# Redesigning an antibody Fv against a Clostridium ImmA/IrrE family metallo-endopeptidase

Target metallo-endopeptidase: MYIENYVKKSINKLIKKYDTDDMIDIVYNNKNLCIYFCKLTKNLNGYYKYLSPKQQLLVVNENLSKQGKQCALFHEYGHCLLKHKGKTFSNSISGAYTKEEYEADMVSAYMFIVHNSIDNERINEIVLPPRVMYLVCKFLK

Starting Fv, numbered sequentially along each chain: VH: QVQLQQPGAELVKPGASVKLSCKASGYNFTVYYMHWVKQRPGHGLEWIGEILADDGKTNYNEKIQKKATLTADKSSSTAFMQLSSLTSEDSAVYYCARGHPRGELTVWGAGTTVTVSS VL: DILLTQSPAILSVSPGERVSFSCRASQSIEEQVHWYQQRTNGSPRLLIKYAHFPTSGIPSRFSGSGSGTDFTLSINSVESEDIANYYCQQSQQYPITFGSGTKLEIK

Backbone model:
């Protein structure tokens, strides 16, 4: 409940600040992010690495679907938004479901809903990772 | 609905100046850059420059002979481009476009056709 | 300045065919490429931003890919309303530059 409301409030502040509900624009407004698309293994959707306040790495797997790329972009941005500075490449590869990964999925779910104007009537139109899909349903209840 | 309104046409004589307007509506005029793009018949799109209405900061295409001066009026939500010392090479359609600081041009005006002739 | 080379200058295809537009940058621009459609007598319209992301309201038949120097816009089943000029644009560095364009024709 607390993190869910914190994520909503944080994103809504950015919507107001930048006068947009386009979540891709919100991500790209952050000039401290170096964003790349690379062919990664099929078990890795992306990763985030904090190098310095002005150089933060965000990588998305180029082989993902259109919705998968959005979801992965928003997930890795979630680490930046929530200041997950200890996030490493090895955490992403191991597949461990940490508190930080749960929080990043929460950001991804909410940003996806806002970006695509998802409601209960449109939920069948989306194919996302099961963990993110669960959170999308939770936000829409 | 975001809209950028430009006059349709301007006819000017060689050597004269013209001030083109771009009136914005439907969004916060001060948050976005306003870009200006030239398109000559038979030529592609050429970026002229940009202005941020909040502080008047501009960036110009240094590769083009500087003919343009960009200004903005916050109170009227209107961006302006003054073109000076016009020649036939300046006959073109001039677009205003709202842009992100990383430069994708999300909303375009209909363009003003400038014709320079004696 | 970053040169964007679009090839070919003209694409002629039949309705329903898949078509791909090429944009090549003279140096790496990461994913800072945007694609525009311009119909005859119309203004440019943003289709794809940051190489991969469609704008709101763009038909699902449009997609984009690429990173670094080689970028592609694709239409998986061309319709008659897609007749237009298509431009790529980079925003990695000033000055902002556009490709020369590719005209799509339906035969």

All structures and binding outcomes described here were predicted by computation, and none was measured experimentally.

## Design 1: heavy-chain R102K and light-chain Y50A

Swapping heavy-chain R102K and light-chain Y50A into the starting Fv was computed to be highly unfavorable. R102 had hydrogen-bonded to the backbone of target Y28, while Y50 had rested against target I24 and Y28. Lysine lacks arginine's guanidinium group and alanine lacks the ring, so either loss could have mattered, but the variant could not be placed reliably on the target.

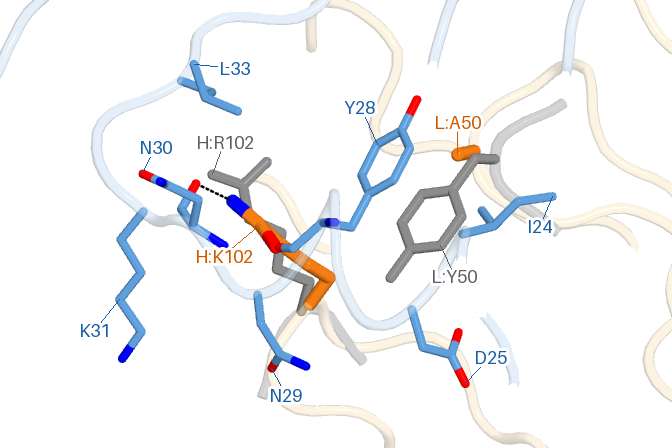
Heavy-chain R102K and light-chain Y50A near target I24 and Y28, with old side chains gray, new ones orange and target residues blue. Throughout, dashed lines are the polar contacts of just the one model drawn; a bond that most other predictions lack is treated as absent in the text.

## Design 2: light-chain Q32F and Y50L

With light-chain Q32F and Y50L, the Fv was predicted to bind far more weakly. Q32 had only grazed target Y28, whereas Y50 had covered it and target I24. No dependable complex emerged; perhaps branched leucine could not replace a flat aromatic face.

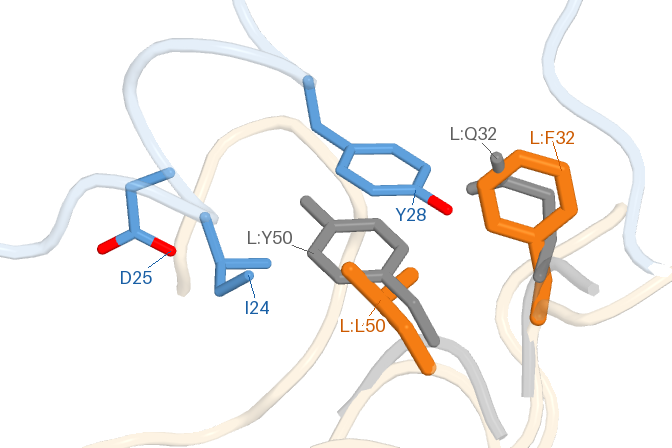
Light-chain Q32F and Y50L beside target I24, D25 and Y28.

## Design 3: heavy-chain Y32H and light-chain H52E

Heavy-chain Y32H with light-chain H52E made the modelled interface deteriorate sharply. Y32 had hydrogen-bonded to the target backbone at Y18 and D19, and H52 had touched target F37 and bonded to K69. The shorter histidine may have missed that backbone, although the new geometry was too uncertain to tell.

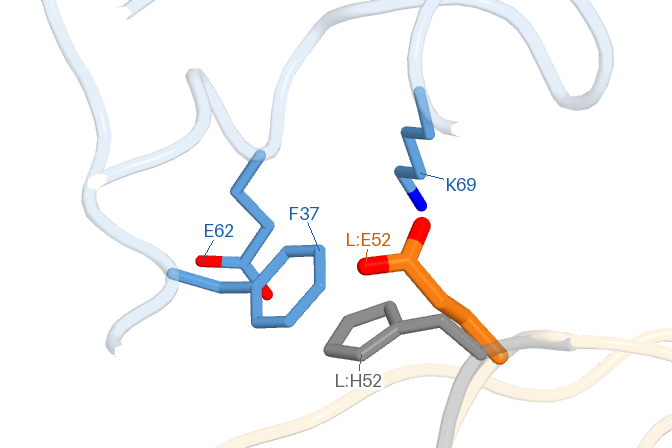
Light-chain H52E near target F37 and K69, overlaid on the earlier design's pose.

## Design 4: heavy-chain R102H and light-chain H52I

The design carrying heavy-chain R102H and light-chain H52I was expected to be a much weaker binder. Both original side chains had made hydrogen bonds, to the target's Y28 backbone and K69 respectively. Histidine has less reach than arginine and isoleucine has no polar group, but without a settled binding mode these explanations remained tentative.

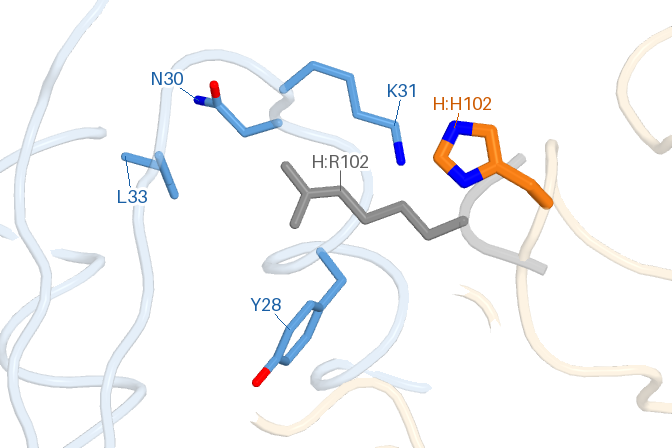
Heavy-chain R102H near target Y28, N30, K31 and L33.

## Design 5: heavy-chain Y32F and light-chain Q32W

Together, heavy-chain Y32F and light-chain Q32W were computed to be strongly unfavorable. Phenylalanine lacked the hydroxyl that had reached the target backbone, while tryptophan added bulk near target Y28. Either could account for the absence of a well-defined complex.

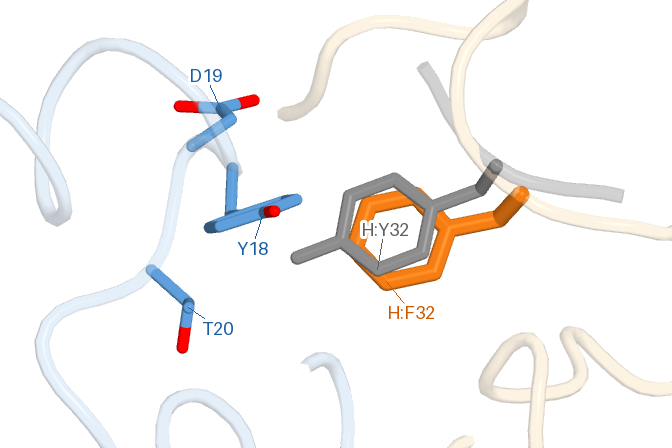
Heavy-chain Y32F beside target Y18, D19 and T20.

## Design 6: light-chain Y50F and F53L

The modelled interface deteriorated severely with light-chain Y50F and F53L. Between them, these CDR-L2 rings had covered target I24, Y28, F37, K69, Q70 and L73. The variant had no trustworthy placement, suggesting that hydrophobicity alone was insufficient and that the hydroxyl of Y50, the shape of F53 or both mattered.

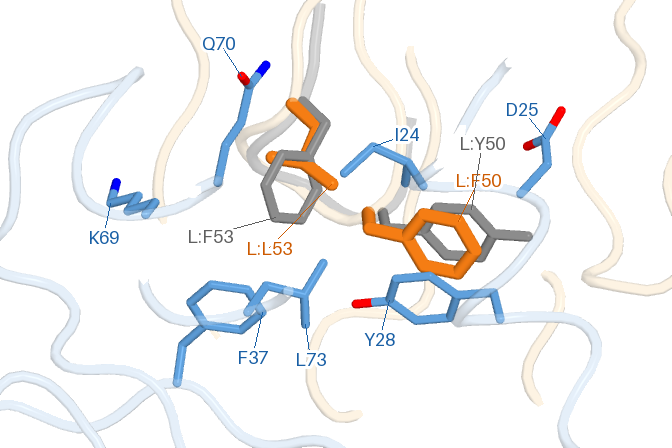
Light-chain Y50F and F53L near target I24, Y28, F37 and L73, overlaid on the earlier design's pose.

## Design 7: heavy-chain P101T and light-chain E31V

Heavy-chain P101T and light-chain E31V gave an Fv predicted to bind more weakly. Valine kept glutamate's contacts with target Y28, I35 and F37 and added Y36; threonine, like proline, only brushed the target. However, heavy-chain H100 and R102 lost their hydrogen bonds to the target backbone, although light-chain S67 gained one. Removing the rigid proline may have loosened CDR-H3.

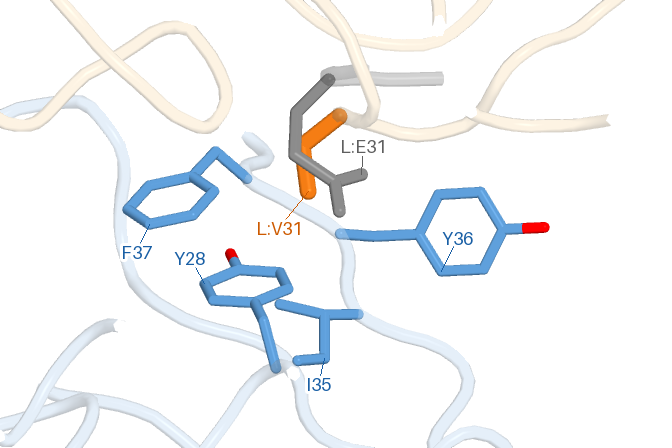
Light-chain E31V beside target Y28, I35, Y36 and F37.

## Design 8: heavy-chain Y32L and light-chain Y50T

Combining heavy-chain Y32L with light-chain Y50T was expected to yield a far weaker binder. Leucine could not supply tyrosine's hydrogen bonds to target Y18 and D19, and threonine offered little surface for target I24 and Y28, plausibly explaining why no credible complex formed. The starting Fv remained the running best.

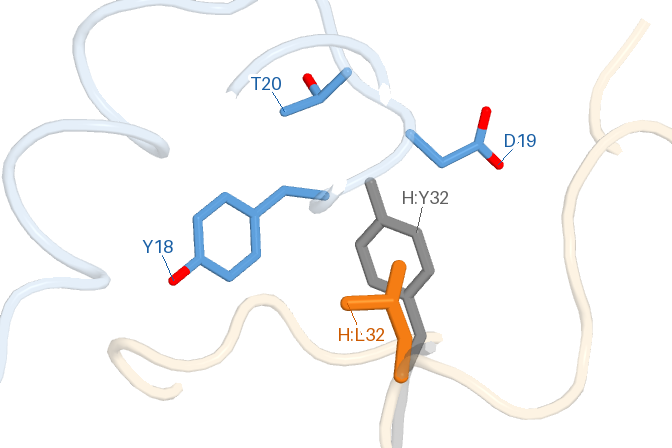
Heavy-chain Y32L near target Y18 and D19, overlaid on the earlier design's pose.

## Design 9: heavy-chain N28K and light-chain E30K

With heavy-chain N28K and light-chain E30K, the modelled interface improved. In CDR-H1, K28 retained asparagine's contacts with target D19 and added a hydrogen bond to the backbone of target K16. E30 had skimmed target Y36, while K30 made no persistent contact, and heavy-chain H100 lost several interactions. Lysine's longer reach or the more positive charge may have compensated. Both swaps were carried into the running best.

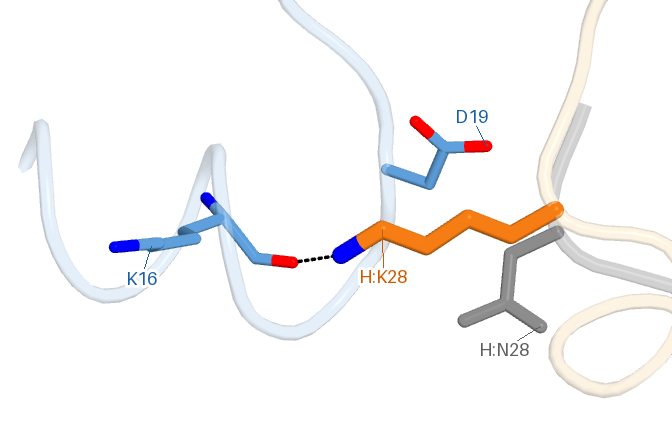
Heavy-chain N28K beside target K16 and D19.

## Design 10: light-chain E31D and H52Q

After light-chain E31D and H52Q were added, the Fv was predicted to bind more tightly and became the running best. E31 had leaned on target F37; the shorter aspartate instead met target Y28 and hydrogen-bonded to it. Q52 preserved histidine's hydrogen bond to target K69 but gave up its packing, and light-chain F53 and S60 also shed contacts. The new bond may have outweighed these losses, although neither swap was tested alone.

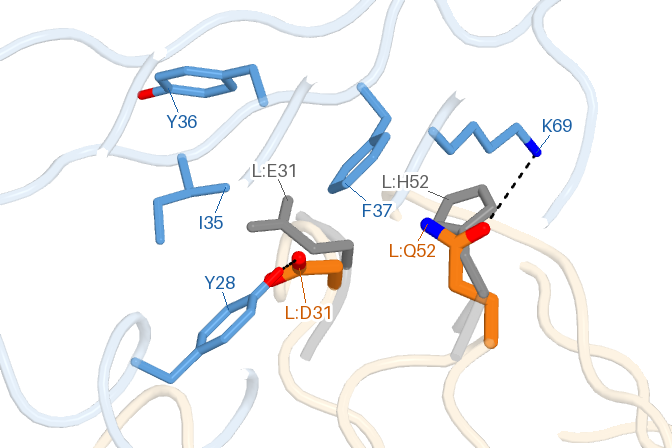
Light-chain E31D and H52Q near target Y28, F37 and K69.

## Design 11: light-chain D31E and Q92K

Light-chain D31E paired with Q92K was computed to be unfavorable. The restored glutamate lost the hydrogen bond to target Y28 and made only glancing contact, while neither residue at position 92 engaged the target consistently. This suggested that aspartate's length suited the site, though an indirect effect of Q92K remained possible.

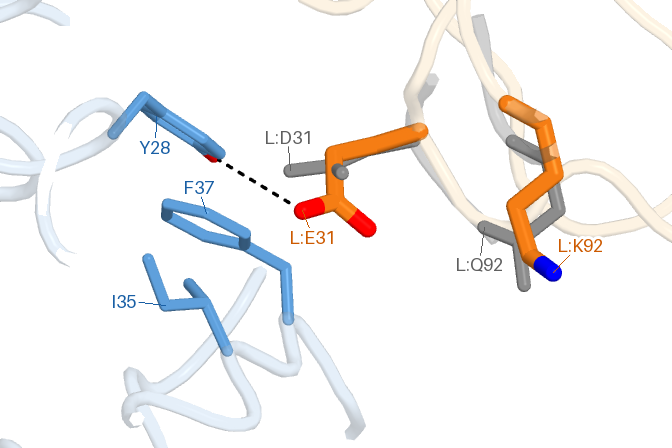
Light-chain D31E and Q92K with target Y28, I35 and F37.

## Design 12: heavy-chain Y32R and light-chain Q52F

An Fv bearing heavy-chain Y32R and light-chain Q52F was predicted to bind much more weakly. Arginine kept the bond to target Y18 and formed a salt bridge with D25, but left D19, and heavy-chain V31 lost contact with target Y18. Phenylalanine lay against target F37 and K69 without glutamine's hydrogen bond. The lost interactions were apparently worth more than those gained.

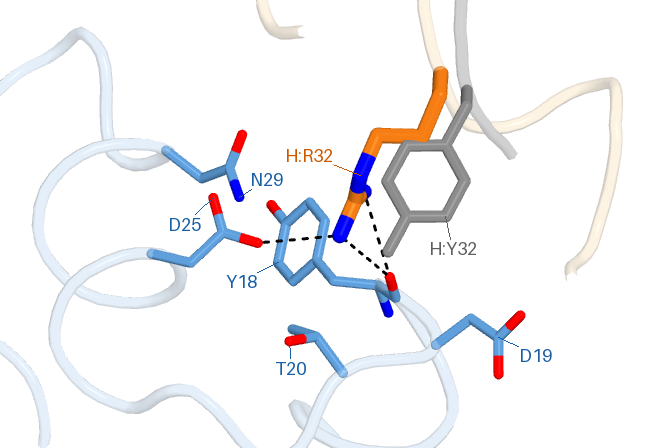
Heavy-chain Y32R near target Y18, D19 and D25.

## Design 13: heavy-chain H100K and light-chain F53V

Under heavy-chain H100K and light-chain F53V, the modelled interface deteriorated greatly. H100 had contacted target D25 and hydrogen-bonded to N29, while F53 had covered target I24 and F37. Valine may have been too small or lysine too flexible, but the complex was too poorly defined to show this.

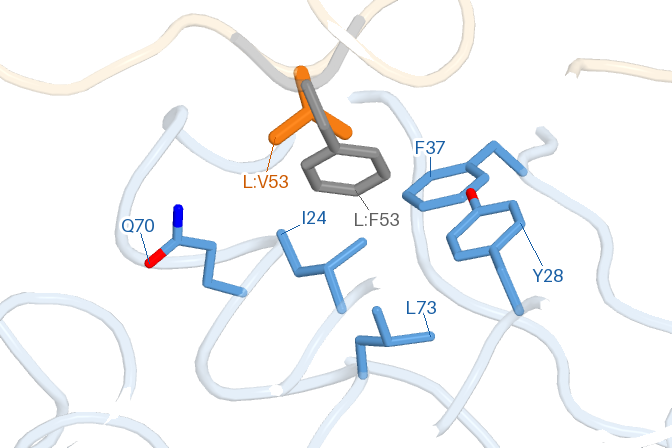
Light-chain F53V near target I24, F37 and L73.

## Design 14: heavy-chain H100G and light-chain Q52E

Heavy-chain H100G and light-chain Q52E were computed to be very unfavorable. E52 gained a salt bridge with target K69, but glycine lost histidine's contacts with target D25 and N29. Heavy-chain P101 settled onto that surface, and heavy-chain Y32 lost its hold on target D19. The heavy-chain rearrangement probably cost more than the charge pair returned.

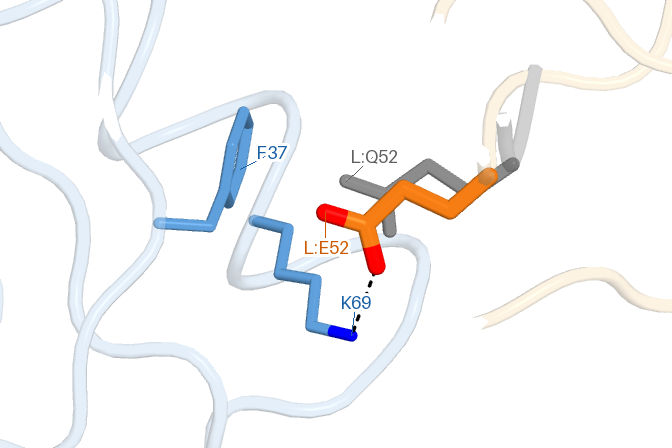
Light-chain Q52E beside target F37 and K69.

## What the target wants from a binder

Design 10 was the best overall, carrying heavy-chain N28K and light-chain E30K, E31D and H52Q. It was expected to be a much stronger binder than the starting Fv, although its interface was predicted with only moderate confidence.

Final Fv: VH: QVQLQQPGAELVKPGASVKLSCKASGYKFTVYYMHWVKQRPGHGLEWIGEILADDGKTNYNEKIQKKATLTADKSSSTAFMQLSSLTSEDSAVYYCARGHPRGELTVWGAGTTVTVSS VL: DILLTQSPAILSVSPGERVSFSCRASQSIKDQVHWYQQRTNGSPRLLIKYAQFPTSGIPSRFSGSGSGTDFTLSINSVESEDIANYYCQQSQQYPITFGSGTKLEIK

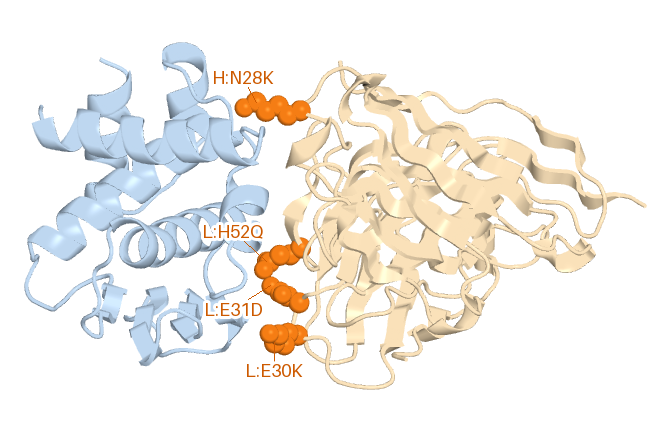
The final complex, with the target pale blue, the Fv pale orange and side chains that differ from the start as orange spheres.

On the heavy chain, the predictions favored side chains able to hydrogen-bond to the target backbone around K16 to D19, namely lysine at 28 and tyrosine at 32, along with histidine at 100 against target D25 and N29. On the light chain, they favored aromatic Y50 and F53 over target I24, Y28 and F37, a short acid at 31 for target Y28, and polar glutamine at 52 for target K69. In the final model, light-chain K30 touched target Y36, and light-chain K49, never varied, formed salt bridges with target D22 and D25.

Because all swaps came in pairs, these preferences remained inferences. The predictions argued against replacing heavy-chain Y32, H100 to R102 or the light-chain rings at 50 and 53, even conservatively, and against trading established hydrogen bonds for extra packing or a new salt bridge.